Student: The target is a DUF4258 domain-containing protein from a Candidatus Pacearchaeota archaeon.

Target sequence: MKIILTQHVKEQMEERGISEDEIINTIKYPENTRKIDELYYAQKKTAQGTIEVVYEKQSYIKVITVYPL

Starting nanobody, numbered sequentially along the chain: QVQLQESGGGLVQAGGSLRLSCAASGRTQIVDAMGWFRQAPGKEREFVAAIDTRDGSTYDADSVKGRFAISRDNAKNTVYLQMNSLKPEDTAVYYCAASFMAYRIYLETRYHYWGQGTQVTVSS

The two are predicted to dock like this:
Amino acid sequence: MKIILTQHVKEQMEERGISEDEIINTIKYPENTRKIDELYYAQKKTAQGTIEVVYEKQSYIKVITVYPL
Amino acid sequence: QVQLQESGGGLVQAGGSLRLSCAASGRTQIVDAMGWFRQAPGKEREFVAAIDTRDGSTYDADSVKGRFAISRDNAKNTVYLQMNSLKPEDTAVYYCAASFMAYRIYLETRYHYWGQGTQVTVSS
């Protein structure tokens, strides 16, 4: 399934030190996932700490925001 | 780890004005939107106004459009709600809230941190 990173999210990644690989791995192999309304909140521990990736799932995955916990 | 502190609530006559403030502290760098909600006795909490903290776009509920304005002091992580032409039906506890995303921020479930609320009472 295709994962889309908007320019806004790419700016967040740079500001927050979160890589594309970390986002993809969190979506594909989460340690925790919950759904609220239409959004999925996936969590995974990385070398730098736990991150949360928020995405909407349609025919593709649209990443809404990413942030460290 | 985001703390929100509201101030500026009180008693005001109908037709009057009031300005609420909400100061954010803690891990504010991950806050992408801030908003105001209100709850009158016996009613569900409802959206009032929100601001995208990155581009400054604002959103108002129809019931307050033209009377209330949300704004932000970027340097201080503080948002304001200017309330003009107040009516008795504006009487409620007003809550400040912060979200990690600026996406459909009229929805209460987008907000991760909430203040304790400040009472606004509009007398006739």

Every structure and outcome here is a computed prediction rather than a measurement.

What happens with Y103T and L107Q, both in the binder's CDR3?

Tutor: The design ranks far worse, with no reliable bound structure. Y103 had rested against the target's L39 and I64 and hydrogen-bonded to E56, while L107 only grazed D37. Losing the tyrosine is the likelier cause, though the swaps aren't separated.

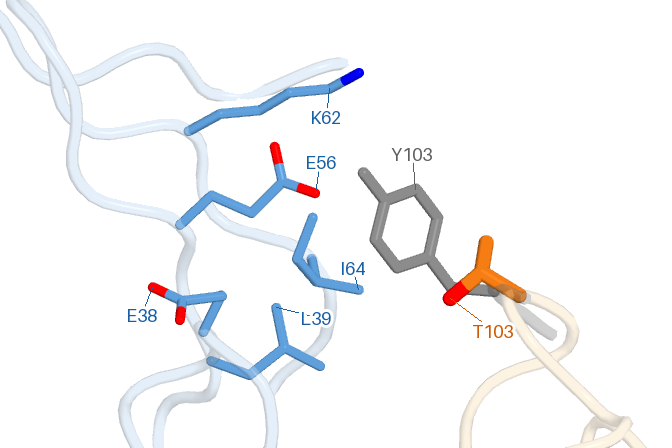
Y103T beside the target's L39, E56 and I64, with the old side chain gray, the new one orange and target residues blue. Dashes in these pictures mark polar contacts in a single prediction; the text goes by what most predictions agree on, which may be fewer bonds.

Student: What about I30L in CDR1 with F100L in CDR3?

Tutor: That ranks better and becomes the running best. I30 only brushed the target's R16, whereas L30 settles against R16 and P68. L100 keeps phenylalanine's contact with target Y67 and its backbone hydrogen bond to T65. The binder's R27 loses its bond to the P68 backbone. Closer packing at 30 may help, but neither swap is tested alone.

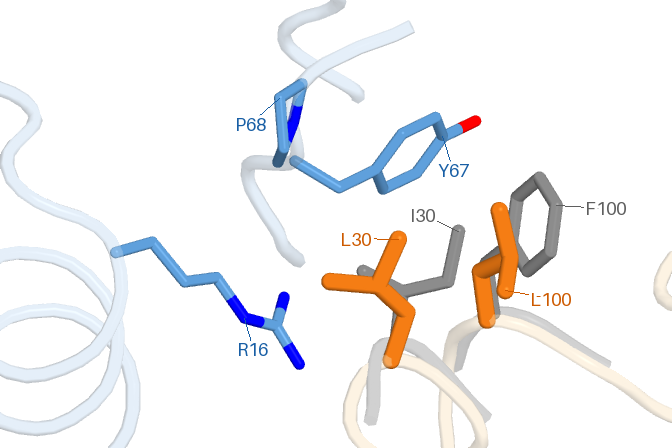
I30L and F100L with the target's R16, Y67 and P68.

Student: And D32A in CDR1 plus M101S in CDR3?

Tutor: Far worse, and the binder has no dependable placement. D32 had a hydrogen bond to Q12 and a salt bridge to R16 on a target helix. M101 lay against L39, Y41, V54, I64 and T65 on the strands. Alanine cannot make those polar bonds and serine offers little greasy surface, so either could be responsible.

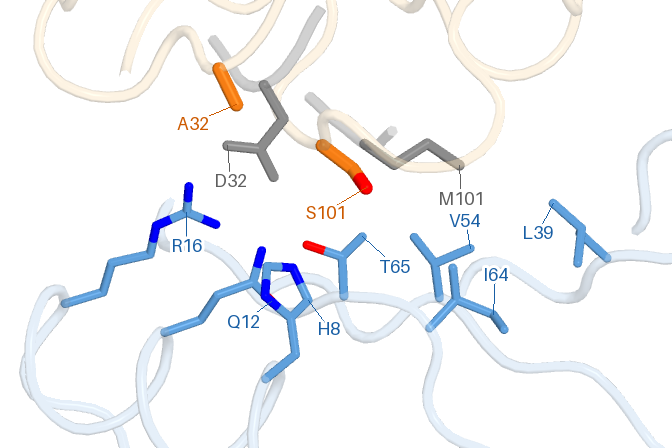
D32A and M101S near the target's Q12, R16, V54 and I64.

Student: Suppose the only swap is D32L?

Tutor: It also ranks far worse. Leucine hardly reaches the target's Q12 and R16, and a new backbone hydrogen bond from the binder's L30 to R16 doesn't compensate. This spot seems to need aspartate's polar, charged end.

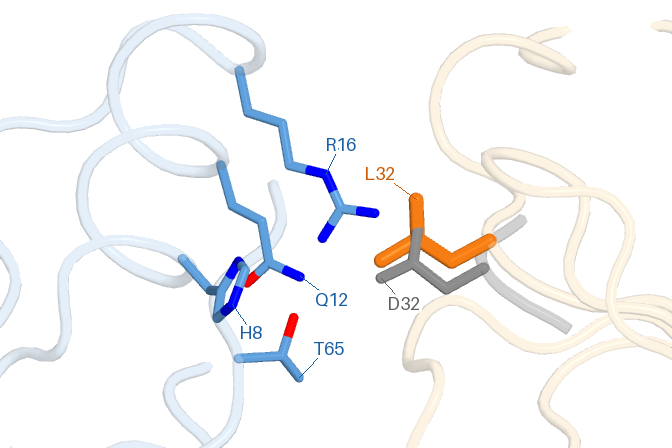
D32L beside the target's Q12 and R16.

Student: How do L100D and Y103F fare?

Tutor: They rank far worse, leaving no trustworthy complex. Aspartate puts a charge where leucine lay against target Y67, and phenylalanine lacks the hydroxyl that tyrosine can offer E56. Either could hurt.

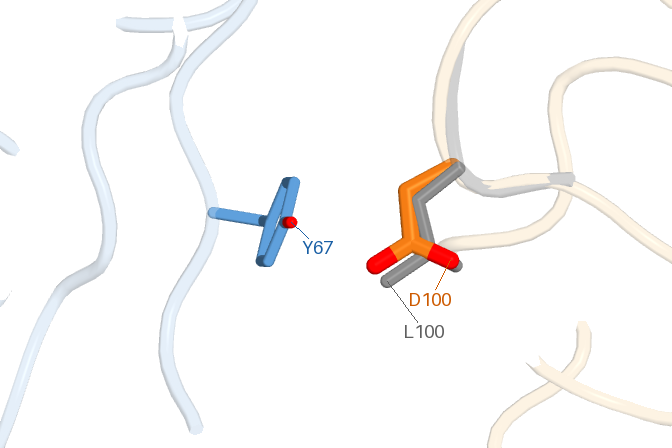
L100D near the target's Y67, with the variant laid onto the earlier design's pose.

Student: What does L107K do?

Tutor: It ranks better, so it joins the running best. Leucine skimmed the target's D37, and lysine skims both D37 and E38. No salt bridge appears, but a positive charge plausibly suits that acidic loop.

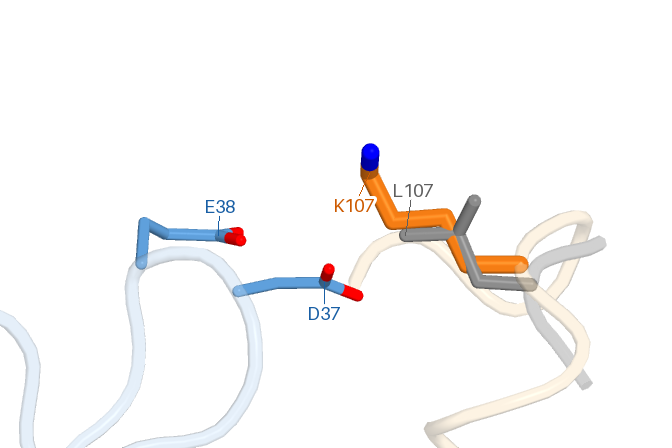
L107K near the target's D37 and E38.

Student: And R54Y, in CDR2?

Tutor: The ranking is about level, so R54 stays. Tyrosine lies against the target's H8 as arginine did and adds a hydrogen bond to E11. The binder's Q29 also gains a backbone bond to R16, yet these additions bring no clear benefit.

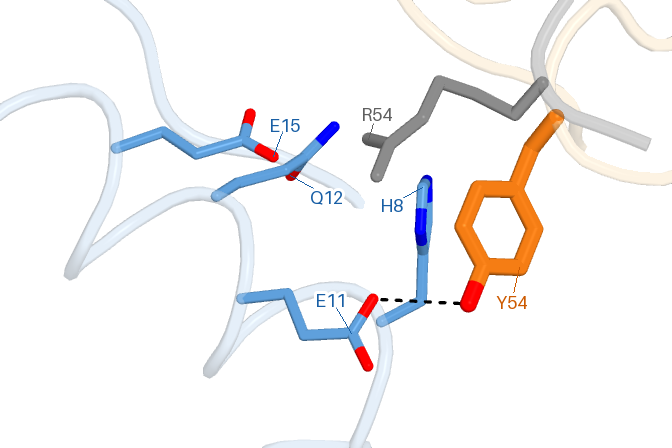
R54Y with the target's H8 and E11.

Student: What about M101V with E108Q, both in CDR3?

Tutor: The pair ranks better, and both are carried forward. Valine keeps only the target's V54 and T65 from methionine's broad patch, while the binder's Y103 now also leans on E56. Hydrogen bonds from the binder's L100 to T65 and H112 to Y67 disappear. Position 108 has no lasting contact either way.

The contacts don't readily explain the gain. Valine might steady the loop, or removing a negative charge might help near an acidic surface, but the credit can't be assigned.

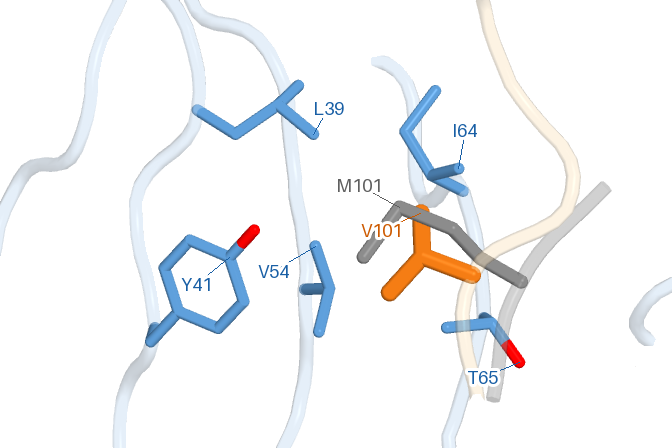
M101V among the target's L39, Y41, V54, I64 and T65.

Student: Does R54Y behave differently on this new running best?

Tutor: It again ranks about the same and isn't kept. Here arginine both touches and hydrogen-bonds to the target's H8. Tyrosine touches H8 and E11 and bonds to E11 instead, apparently an even trade.

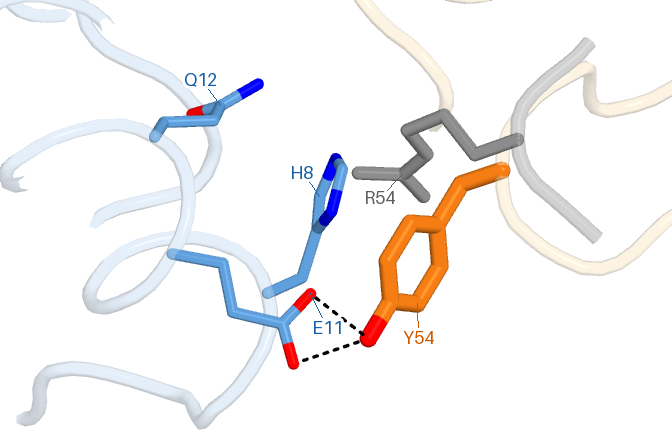
R54Y beside the target's H8, E11 and Q12.

Student: What if the next step is K107Y?

Tutor: That ranks worse. Tyrosine grazes the target's D37 and E38 much as lysine does, and the binder's H112 regains its bond to Y67. Since lysine outranks both leucine and tyrosine here, its charge is probably what helps.

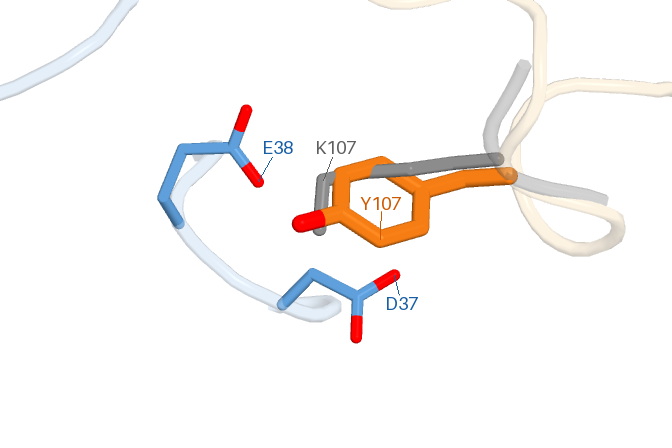
K107Y near the target's D37 and E38.

Student: And L30I together with Y103K?

Tutor: The result ranks far worse. I30 contacts the target's Y67 in place of R16 and P68. K103 forms a salt bridge with E56 and still meets I64, but loses L39, and the binder's R104 loses its own bridge to E56. Lysine may merely displace its neighbor while giving up the ring's packing, though L30I could contribute.

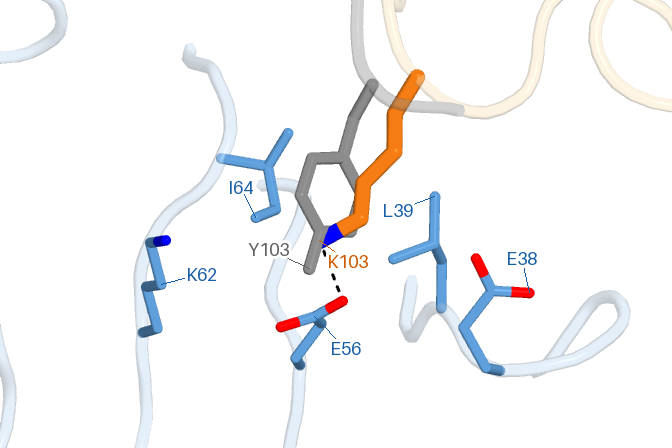
Y103K with the target's L39, E56 and I64.

Student: What about T109I, further along CDR3?

Tutor: It ranks far worse. Threonine sat against the target's I36 and hydrogen-bonded to D37. Isoleucine does neither and only brushes Y41, while the bridge from binder R104 to E56 goes too. The small side chain and its hydroxyl may hold this part of the loop in place.

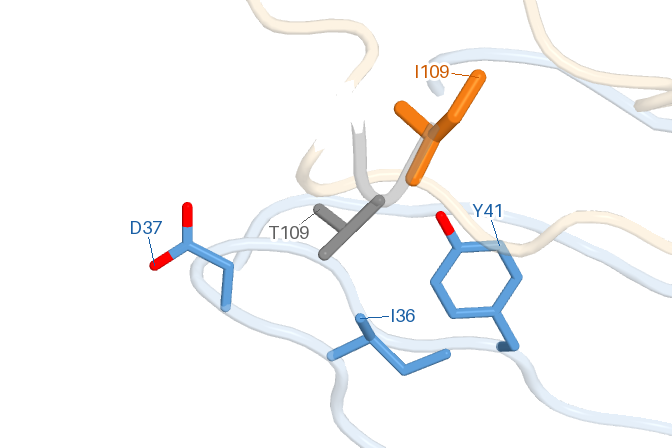
T109I near the target's I36, D37 and Y41.

Student: How about Y103M and R104K?

Tutor: Together they rank far worse. Methionine retains only the target's I64, dropping L39 and E56. R104 had bridged both E38 and E56, whereas lysine scarcely meets E38. Arginine's broad charged group may be better at spanning two acids, but this step doesn't isolate it.

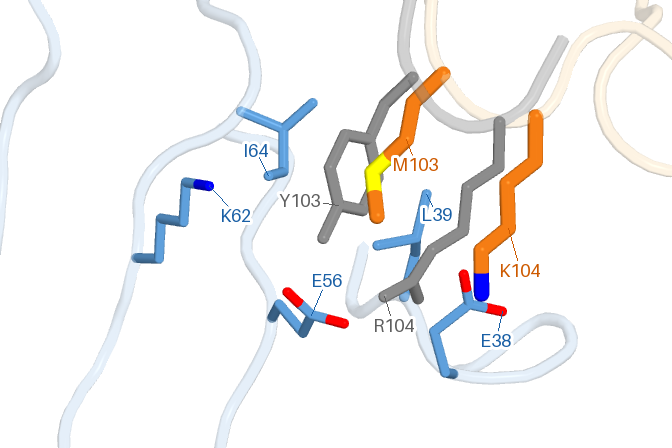
Y103M and R104K with the target's E38, L39, E56 and I64.

Student: And Y103W alone?

Tutor: The ranking is far worse. Tryptophan still lies against the target's L39 and I64, but both the packing and the hydrogen bond with E56 are gone. An aromatic ring apparently isn't enough, and tyrosine's size and hydroxyl may both matter.

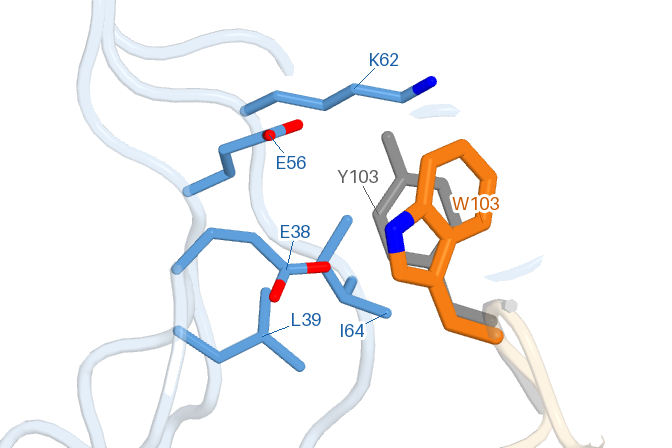
Y103W beside the target's L39, E56 and I64.

Student: What comes of L30I with L100Y?

Tutor: This one ranks worse. I30 keeps the target's R16 but loses P68, although the binder's R27 recovers its bond to the P68 backbone. Y100 rests on Y67 as leucine did. The result fits a preference for leucine at 30, at 100, or at both.

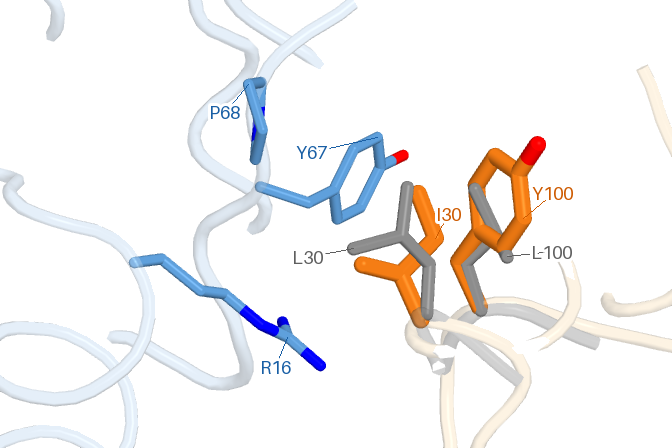
L30I and L100Y with the target's R16, Y67 and P68.

Student: And Y103R with R110Y, both in CDR3?

Tutor: They rank far worse, and no convincing bound arrangement emerges. Besides replacing Y103, this removes R110, which formed a salt bridge with the target's E38 and lay against L39. Both changes disturb the same patch, so their effects can't be told apart.

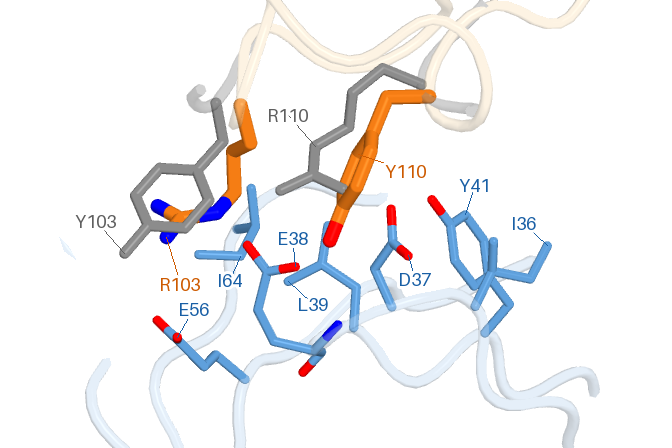
Y103R and R110Y near the target's E38, L39 and E56, with the variant laid onto the earlier design's pose.

Student: What does Y103V do by itself?

Tutor: Valine ranks far worse. It touches the target's I64 but neither L39 nor E56, presumably because it is short and has no polar tip. Added packing between the binder's R104 and E38 doesn't rescue it.

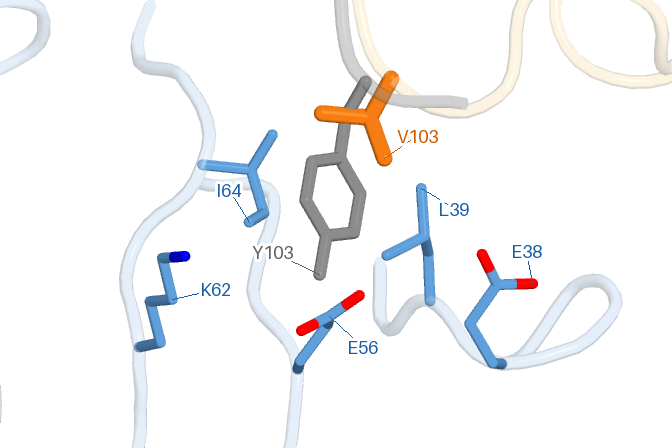
Y103V beside the target's L39, E56 and I64.

Student: How about R27L in CDR1 with Y103S?

Tutor: That combination ranks far worse, with the binder's position left uncertain. R27 was only skimming the target's P68 and L69, so I suspect Y103S more. Serine has a hydroxyl, but lacks the ring to carry it toward E56 and cover L39 and I64.

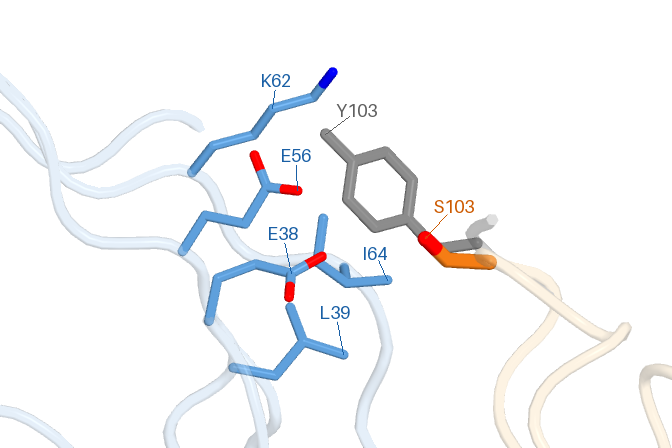
Y103S near the target's L39, E56 and I64.

Student: And T109Y?

Tutor: It ranks far worse, without a credible model of the complex. A large ring probably cannot fit where threonine met the target's I36 and D37. As with isoleucine, a bulkier replacement is poorly tolerated.

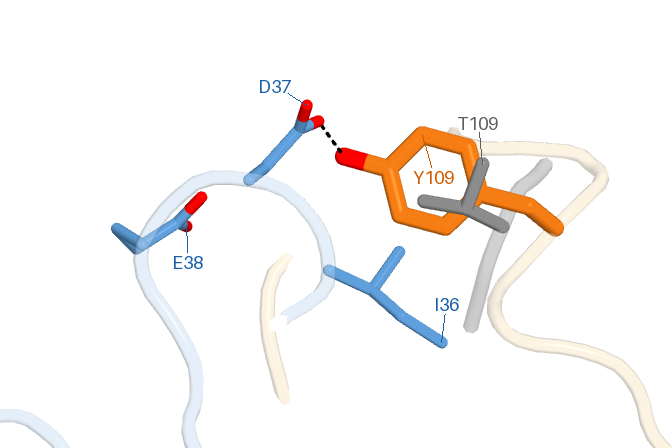
T109Y near the target's I36, D37 and E38.

Student: Which design is best overall?

Tutor: The one carrying I30L, F100L, M101V, L107K and E108Q. It ranks far better than the start, and its interface is predicted with confidence.

Its sequence: QVQLQESGGGLVQAGGSLRLSCAASGRTQLVDAMGWFRQAPGKEREFVAAIDTRDGSTYDADSVKGRFAISRDNAKNTVYLQMNSLKPEDTAVYYCAASLVAYRIYKQTRYHYWGQGTQVTVSS

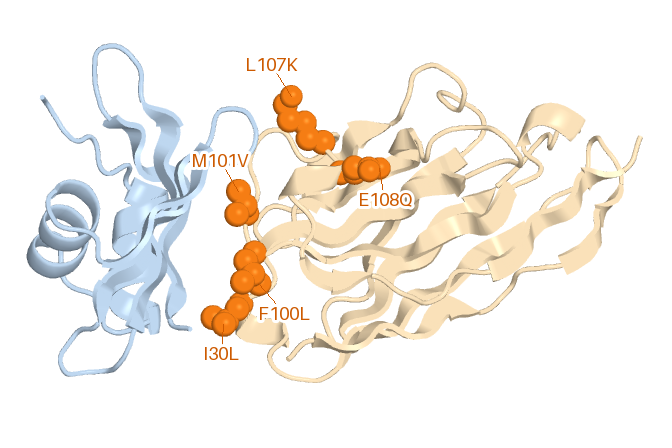
The whole final complex, with the target pale blue, the binder pale orange and side chains that differ from the start as orange spheres.

Student: So what does this target want from a binder?

Tutor: The predictions favor tyrosine at binder position 103, covering the target's L39 and I64 while hydrogen-bonding to E56. They also favor a small hydroxyl-bearing T109 against I36 and D37, and D32 bonding to Q12 on the helix. Each has direct support from single swaps.

The target's acidic patch appears to suit positive charge, with binder R104 bridging E38 and E56, R110 bridging E38, and K107 near D37 and E38. The best design also sets modest hydrophobic side chains against the target: L30 on R16 and P68, L100 on Y67, and V101 on V54 and T65. Evidence for these three and for R104 and R110 comes from paired swaps, so it is less certain. Position 54, against the target's H8, accepts arginine or tyrosine.

The predictions argue against replacing Y103, adding bulk at 109, putting a hydrophobic residue at 32, or giving up the positive charge at 107.